Fitting an antibody Fv to a sulfur carrier protein

The binder covers a patch of strands and loops, with several acidic side chains and a small hydrophobic cluster, on the molybdopterin synthase sulfur carrier subunit from Blastopirellula. All structures and outcomes here come from computation, and none has been checked by experiment.

Target sequence: MARNNPMQIIIPTSLRSSAEGNSDIDVDAASVAEALEKAFVQFPDLKHSLMDDAGMLRSHINLFVNDRNIRNLDGDATKLGAGDELLILGALAGG

Starting Fv: VH: DVQLQESGPSLVKPSQTLSLTCSVTGDSVEYGKWSWIRKFPGNRLEYMGYVRIFDMTYYNPSLKSRISITRDTSKNQYYLDLNSVTTEDTATYYCANLRPGYWGQGTLVTVSA VL: DIVLTQSPATLSVTPGNSVSLSCRASQSVRARLHWYQQKSHESPRLLIKAASHRMSGIPSRFSGSGSGTDFTLSINSVETEDFGMYFCQQSRSLPPTFGGGTKLEIK

Folding the sequences together gives this model.
Amino acid sequence: MARNNPMQIIIPTSLRSSAEGNSDIDVDAASVAEALEKAFVQFPDLKHSLMDDAGMLRSHINLFVNDRNIRNLDGDATKLGAGDELLILGALAGG
Amino acid sequence: DVQLQESGPSLVKPSQTLSLTCSVTGDSVEYGKWSWIRKFPGNRLEYMGYVRIFDMTYYNPSLKSRISITRDTSKNQYYLDLNSVTTEDTATYYCANLRPGYWGQGTLVTVSA
Amino acid sequence: DIVLTQSPATLSVTPGNSVSLSCRASQSVRARLHWYQQKSHESPRLLIKAASHRMSGIPSRFSGSGSGTDFTLSINSVETEDFGMYFCQQSRSLPPTFGGGTKLEIK
Repeated sequence: MARNNPMQIIIPTSLRSSAEGNSDIDVDAASVAEALEKAFVQFPDLKHSLMDDAGMLRSHINLFVNDRNIRNLDGDATKLGAGDELLILGALAGG
Repeated sequence: DVQLQESGPSLVKPSQTLSLTCSVTGDSVEYGKWSWIRKFPGNRLEYMGYVRIFDMTYYNPSLKSRISITRDTSKNQYYLDLNSVTTEDTATYYCANLRPGYWGQGTLVTVSA
Repeated sequence: DIVLTQSPATLSVTPGNSVSLSCRASQSVRARLHWYQQKSHESPRLLIKAASHRMSGIPSRFSGSGSGTDFTLSINSVETEDFGMYFCQQSRSLPPTFGGGTKLEIK
């Protein structure tokens, strides 16, 4: 049933209330776009925290696949594999 | 083609600081979780900590405030400092990046008077 | 810390036979369980990540299964090059922890 691409989304401290207190989320996803979509289905408040009304990532939010900024990869089309990590950092960068 | 190689002393006296270097080729230490892991006599493995992007770190609470892990992206190296060592710190020390599972060859460090 | 218990401690096998190695976690690690092989005088080599994902270059006779607390590494038709130590490692909770290992040796 699952695609067998389990990967991890890391939630910064400042956004954990939008993910019911979880520091990380496991999803089965092959791209950043798919990972975010699945995370938002599970935690709708997280979508509100990360995306603007136009559906674009808020300007202070940065996404990193295995510590590489997706702006230097293929953006939300960046491919993901099993064991990959999507790190979410905001303007307050968890700190 | 990623290679990690540990370097440093093989013998350290009690109460001194153990300092090791990991030299990385084939990947940049700017990205990823660059870790130190040690294997004690008897084959027990202990994860010590990592350094990652923005110099964020994690340290195993078992090491308390004795551990420091830093990096130098210009040299493509990262470092372990373990303060106030005792004979119980005798182990083979590995640098590693557990995603995607790269390990150095390991270096035996003996703590002895 | 999450404790990983591997069994058996030693497994003697004649080449050509199949074996299964067990790793049990003290609490759920979801699918964040990884398998390593370490031969004498070598560094660990990652075989299986995320419970069941075989790494590139690892022979298809290796497979992993399980989730939660119970995990298995299977080696179908063991070859002489497979003898050595096998460790599981979890990445669900910090610190990552390792099992005590299973030694696979020739019978």

Binder residues are labelled heavy or light and numbered sequentially along each chain. Each round edits the current lead, initially the starting Fv.

Round 1 combines heavy I53E and light R32H. Heavy I53, in CDR-H2, rests against target F64 and D67, while light R32, in CDR-L1, touches target Q8 and forms salt bridges with D24 and D26. The variant is predicted to bind far worse, and no reliable pose emerges. A carboxylate beside target F64 and D67 is a plausible cause, but the two effects cannot be separated.

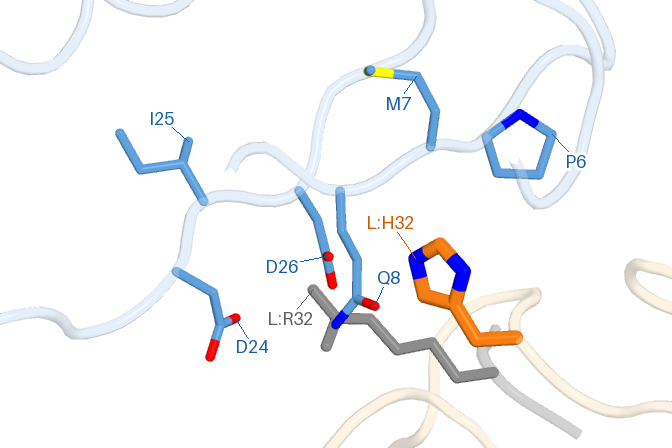
Light R32H, with the old side chain gray, the new one orange, and target residues including Q8, D24 and D26 blue. Each close-up shows one of several predicted models, with close polar atoms joined by dashes; a bond that most other predictions lack is treated as absent in the text.

Round 2 pairs heavy R52Y with light H53Y. Heavy R52, in CDR-H2, makes salt bridges with target D67 and E85, and light H53, in CDR-L2, lies against target A82. Predicted binding is far worse. The Fv's placement becomes uncertain, perhaps because tyrosine cannot balance the acids, although either edit could be responsible.

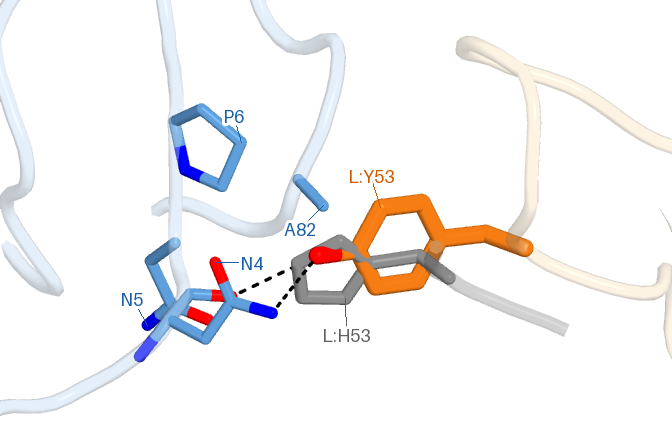
Light H53Y near target N4, P6 and A82.

Round 3 tests heavy R52S alone, replacing the partner of target D67 and E85. This design is also predicted to bind far worse, with no dependable pose. Serine is short and neutral, so the likely cost is both salt bridges.

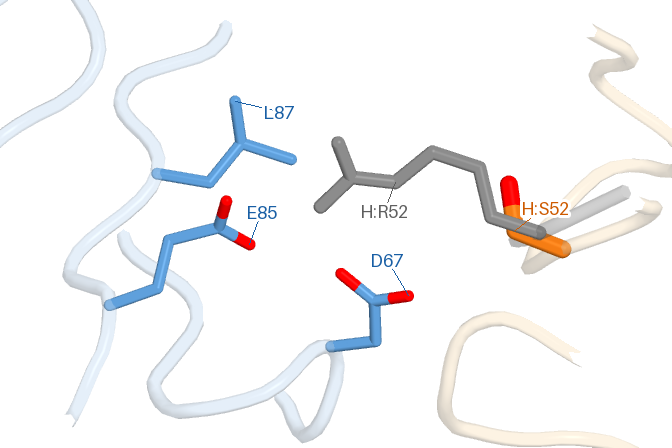
Heavy R52S near target D67, E85 and L87.

Round 4 joins heavy R52S to heavy R99I, in CDR-H3, where the arginine only grazes target N66, G83 and D84. Again the prediction is far worse binding. No trustworthy contacts can be read, and isoleucine evidently fails to make up for losing heavy R52.

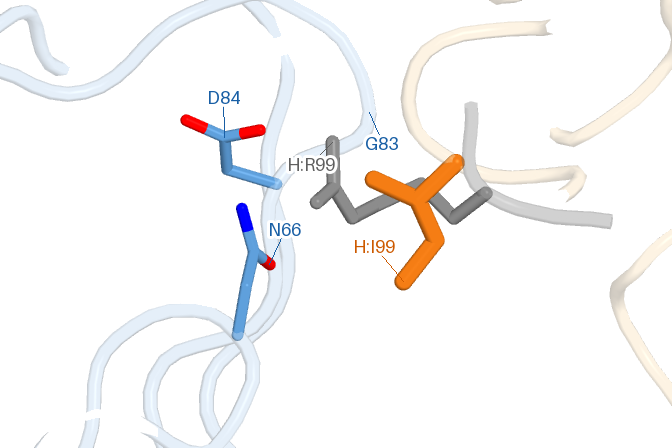
Heavy R99I beside target N66, G83 and D84.

Round 5 changes that same loosely engaged CDR-H3 arginine with heavy R99N. The design is predicted to bind better and becomes the current lead. Asparagine hydrogen-bonds to target N66 and the backbone of G83, suggesting that a compact amide fits these loops well. Elsewhere, heavy F54 reaches target L92 and light R32 gains a hydrogen bond to target Q8.

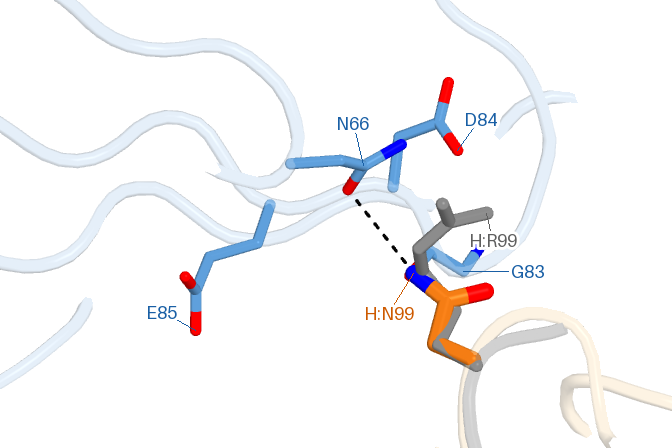
Heavy R99N with target N66, G83, D84 and E85.

Round 6 makes heavy R52L, at the arginine linking target D67 and E85. Far worse binding is predicted, without a credible pose. Leucine offers more bulk than serine, but a hydrocarbon is presumably a poor partner for two carboxylates.

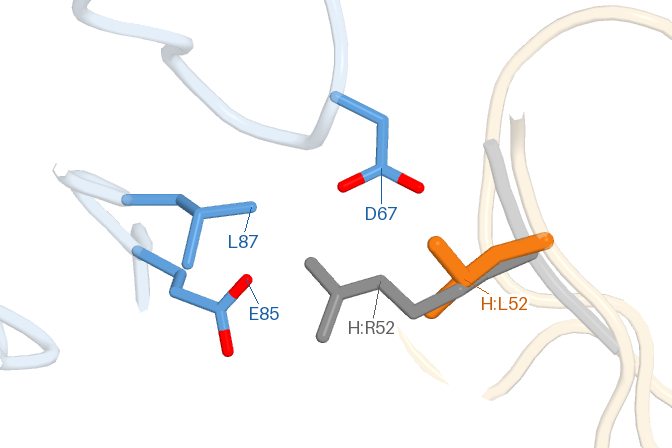
Heavy R52L, laid onto the earlier design's pose, near target D67, E85 and L87.

Round 7 tries heavy Y31N in CDR-H1, where tyrosine leans on target D67 and R68. Predicted binding is about the same, and the current lead stays. Asparagine touches both residues, so the ring appears dispensable. Heavy R52 settles against target D67, while heavy F54 loses target L92.

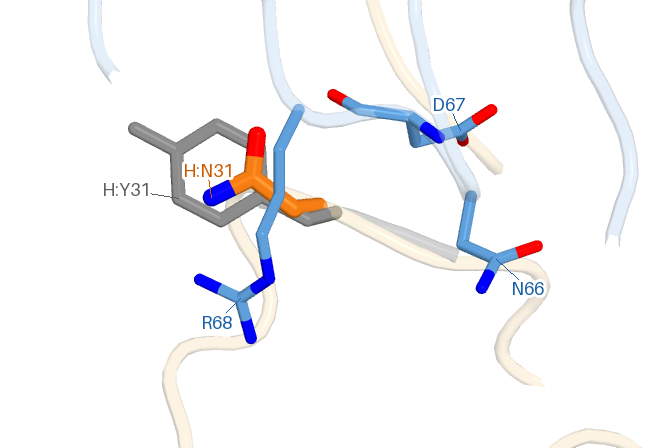
Heavy Y31N beside target N66, D67 and R68.

Round 8 repeats heavy R52S opposite target D67 and E85, now with heavy N99 present. It is predicted to bind far worse. The pose is again unresolved, so the hydrogen bonds gained in CDR-H3 apparently cannot replace the salt bridges.

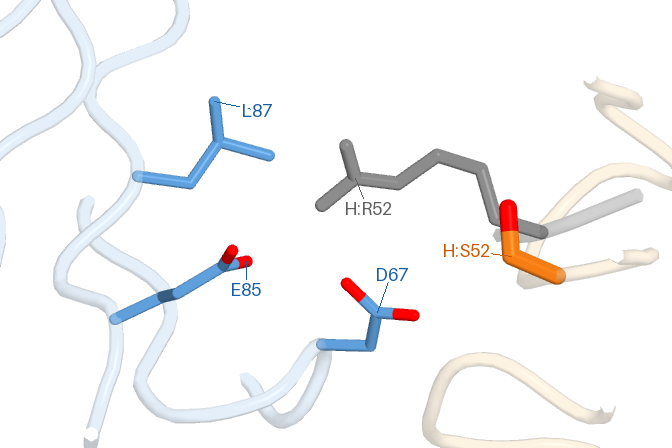
Heavy R52S with target D67, E85 and L87.

Round 9 combines heavy R52N and heavy F54D in CDR-H2. The arginine pairs with target D67 and E85, and the phenylalanine covers target F64, L89 and L92. The result is far worse predicted binding, with no clear placement. Removing a positive charge and putting an acid on a hydrophobic patch could both contribute.

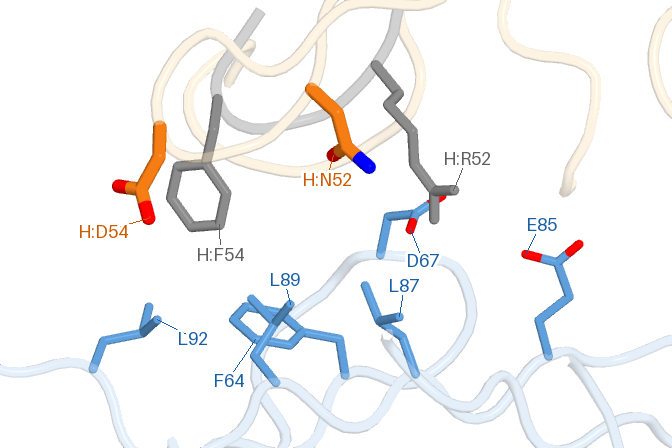
Heavy R52N and F54D among target F64, D67, E85, L89 and L92.

Round 10 makes light R92D in CDR-L3, where arginine forms a salt bridge with target D24. The variant is predicted to bind worse. Aspartate finds no lasting contact, probably because the nearby target surface shares its charge. Light R32 also loses its hydrogen bond to target Q8, though light S52 gains one to target N4.

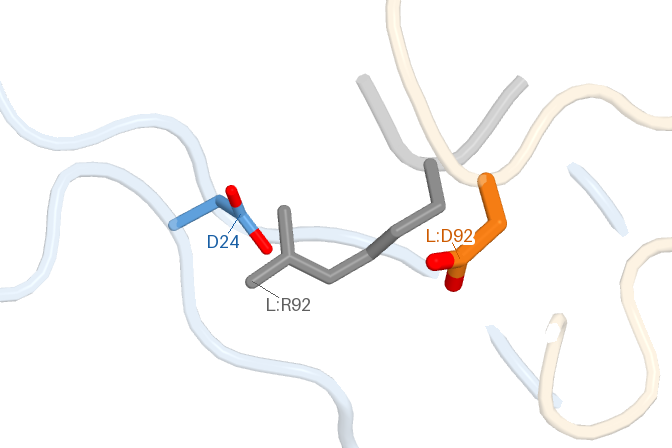
Light R92D and target D24.

Round 11 introduces heavy Y31R at the tyrosine lying against target D67 and R68. Binding is predicted to be worse. Arginine keeps both contacts but brings its positive charge close to target R68, a likely repulsion that neutral tyrosine and asparagine avoid.

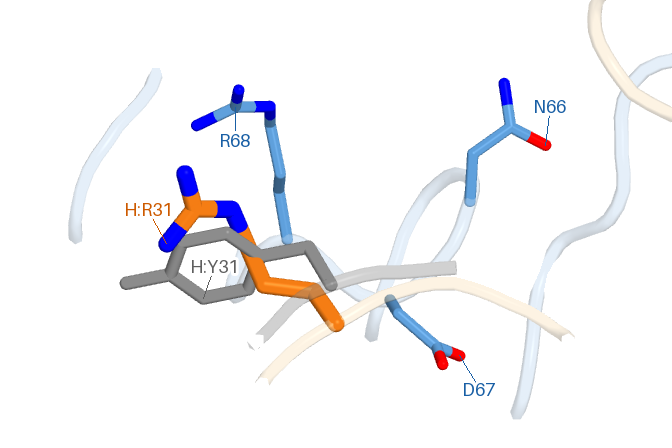
Heavy Y31R near target N66, D67 and R68.

Round 12 pairs heavy Y31F with light R32H. The tyrosine touches target D67 and R68, and the arginine bonds to target Q8, D24 and D26. Together the edits give better predicted binding, and both enter the current lead. Phenylalanine preserves the tyrosine's contacts. Histidine gives up the salt bridges but nestles against target P6, M7, Q8 and D26, hydrogen-bonding to D26. Light A31 meets target P6 and heavy R52 presses on target D67, while heavy F54 leaves target L92.

A closer fit along the target strand may explain the gain, though neither edit is tested alone. The result also points toward heavy I53E as the trouble in round 1.

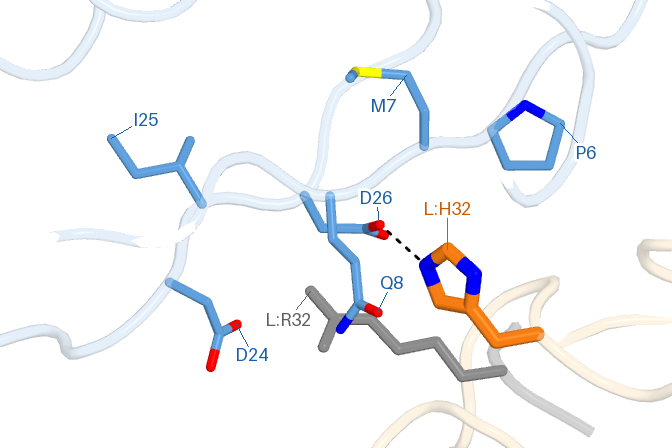
Light R32H among target P6, M7, Q8, D24 and D26.

Round 13 is the reversal heavy N99R, where asparagine now hydrogen-bonds to target N66, D84 and the G83 backbone. Predicted binding is essentially unchanged, so asparagine stays. This time arginine bonds to the target G83 backbone and forms a salt bridge with D84. Comparison with round 5 suggests that either residue can serve when the surrounding interface lets it engage this loop.

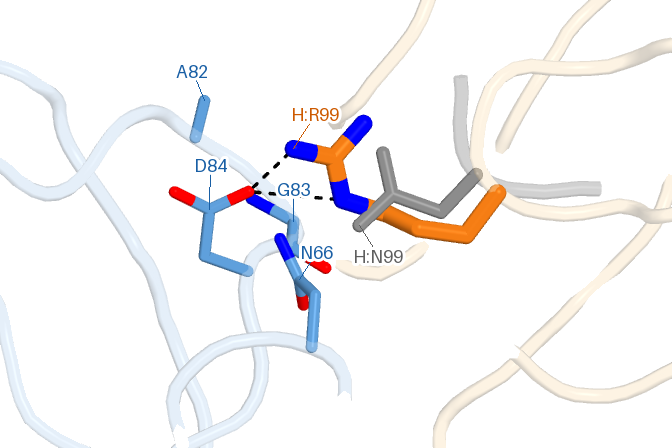
Heavy N99R beside target N66, G83 and D84.

Round 14 makes heavy G32D in CDR-H1, where the glycine backbone hydrogen-bonds to target D67. This edit worsens predicted binding. The bond survives, but heavy I53 and F54 both lose target F64, and heavy R52 no longer lies snugly on target D67. New contacts to target G83 and R3 do not compensate. Added bulk and negative charge near target D67 may displace the heavy loops.

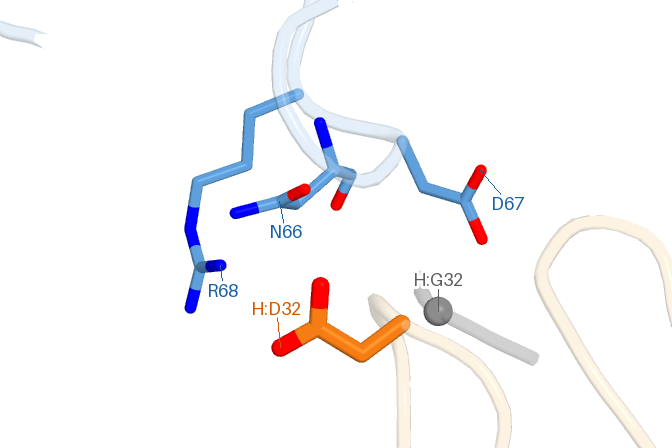
Heavy G32D near target N66, D67 and R68.

Round 15 tests light R30F in CDR-L1, where arginine touches target D26 and forms a salt bridge with it. The design is predicted to bind better and takes over as the current lead. Phenylalanine rests on target D26, and light R92 gains a salt bridge to that acid, which may explain why light R30 can be spared. Meanwhile, heavy N99 loses its bond to target N66, and light H32 sits less closely against target D26.

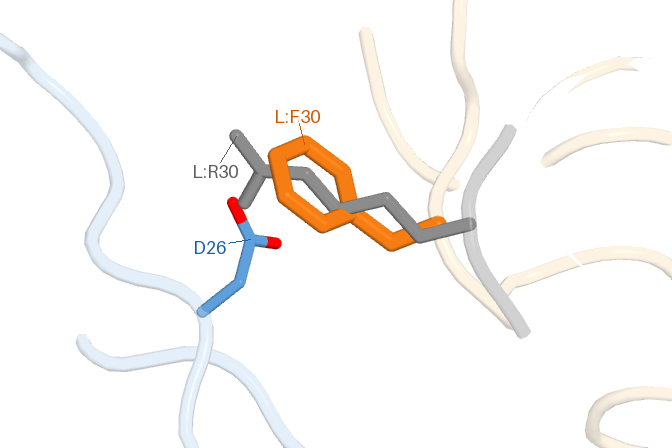
Light R30F and target D26.

Round 16 tries heavy R52H, at the arginine still bridging target D67 and E85. The prediction is far worse binding. Histidine touches and hydrogen-bonds to target D67, but both salt bridges disappear, probably because it is shorter and mostly uncharged.

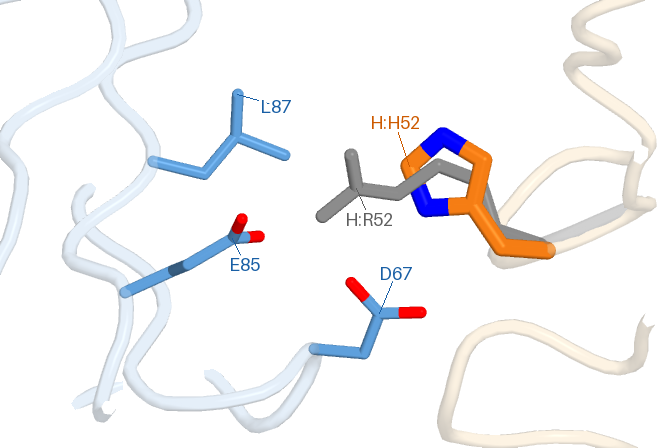
Heavy R52H near target D67, E85 and L87.

The best design overall comes from round 15 and carries heavy Y31F, heavy R99N, light R30F and light R32H. It is predicted to bind far better than the start, through a confidently modelled interface.

Final Fv: VH: DVQLQESGPSLVKPSQTLSLTCSVTGDSVEFGKWSWIRKFPGNRLEYMGYVRIFDMTYYNPSLKSRISITRDTSKNQYYLDLNSVTTEDTATYYCANLNPGYWGQGTLVTVSA VL: DIVLTQSPATLSVTPGNSVSLSCRASQSVFAHLHWYQQKSHESPRLLIKAASHRMSGIPSRFSGSGSGTDFTLSINSVETEDFGMYFCQQSRSLPPTFGGGTKLEIK

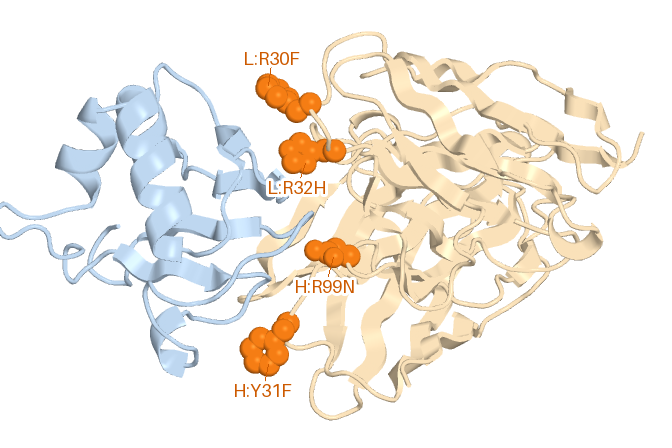
The whole final complex, with the target pale blue, the binder pale orange and side chains that differ from the start as orange spheres.

Above all, the predictions favor arginine at heavy 52, long and charged enough to engage target D67 and E85, with heavy K33 also pairing with target E85. Around it they favor glycine at heavy 32, a neutral residue at heavy 31 and, on less direct evidence, hydrophobic side chains at heavy 53 and 54 over target F64. Heavy 99 suits a polar side chain that reaches the target G83 backbone. On the light chain, they favor arginine at 92 for target D24 and D26, phenylalanine at 30 and, alongside heavy F31, histidine at 32.

They disfavor replacing heavy R52, adding acids near the target's acidic or hydrophobic patches, and placing positive charge beside target R68. Even on this acidic surface, a salt bridge can give way to a well-fitting ring when another side chain takes over the charge pairing.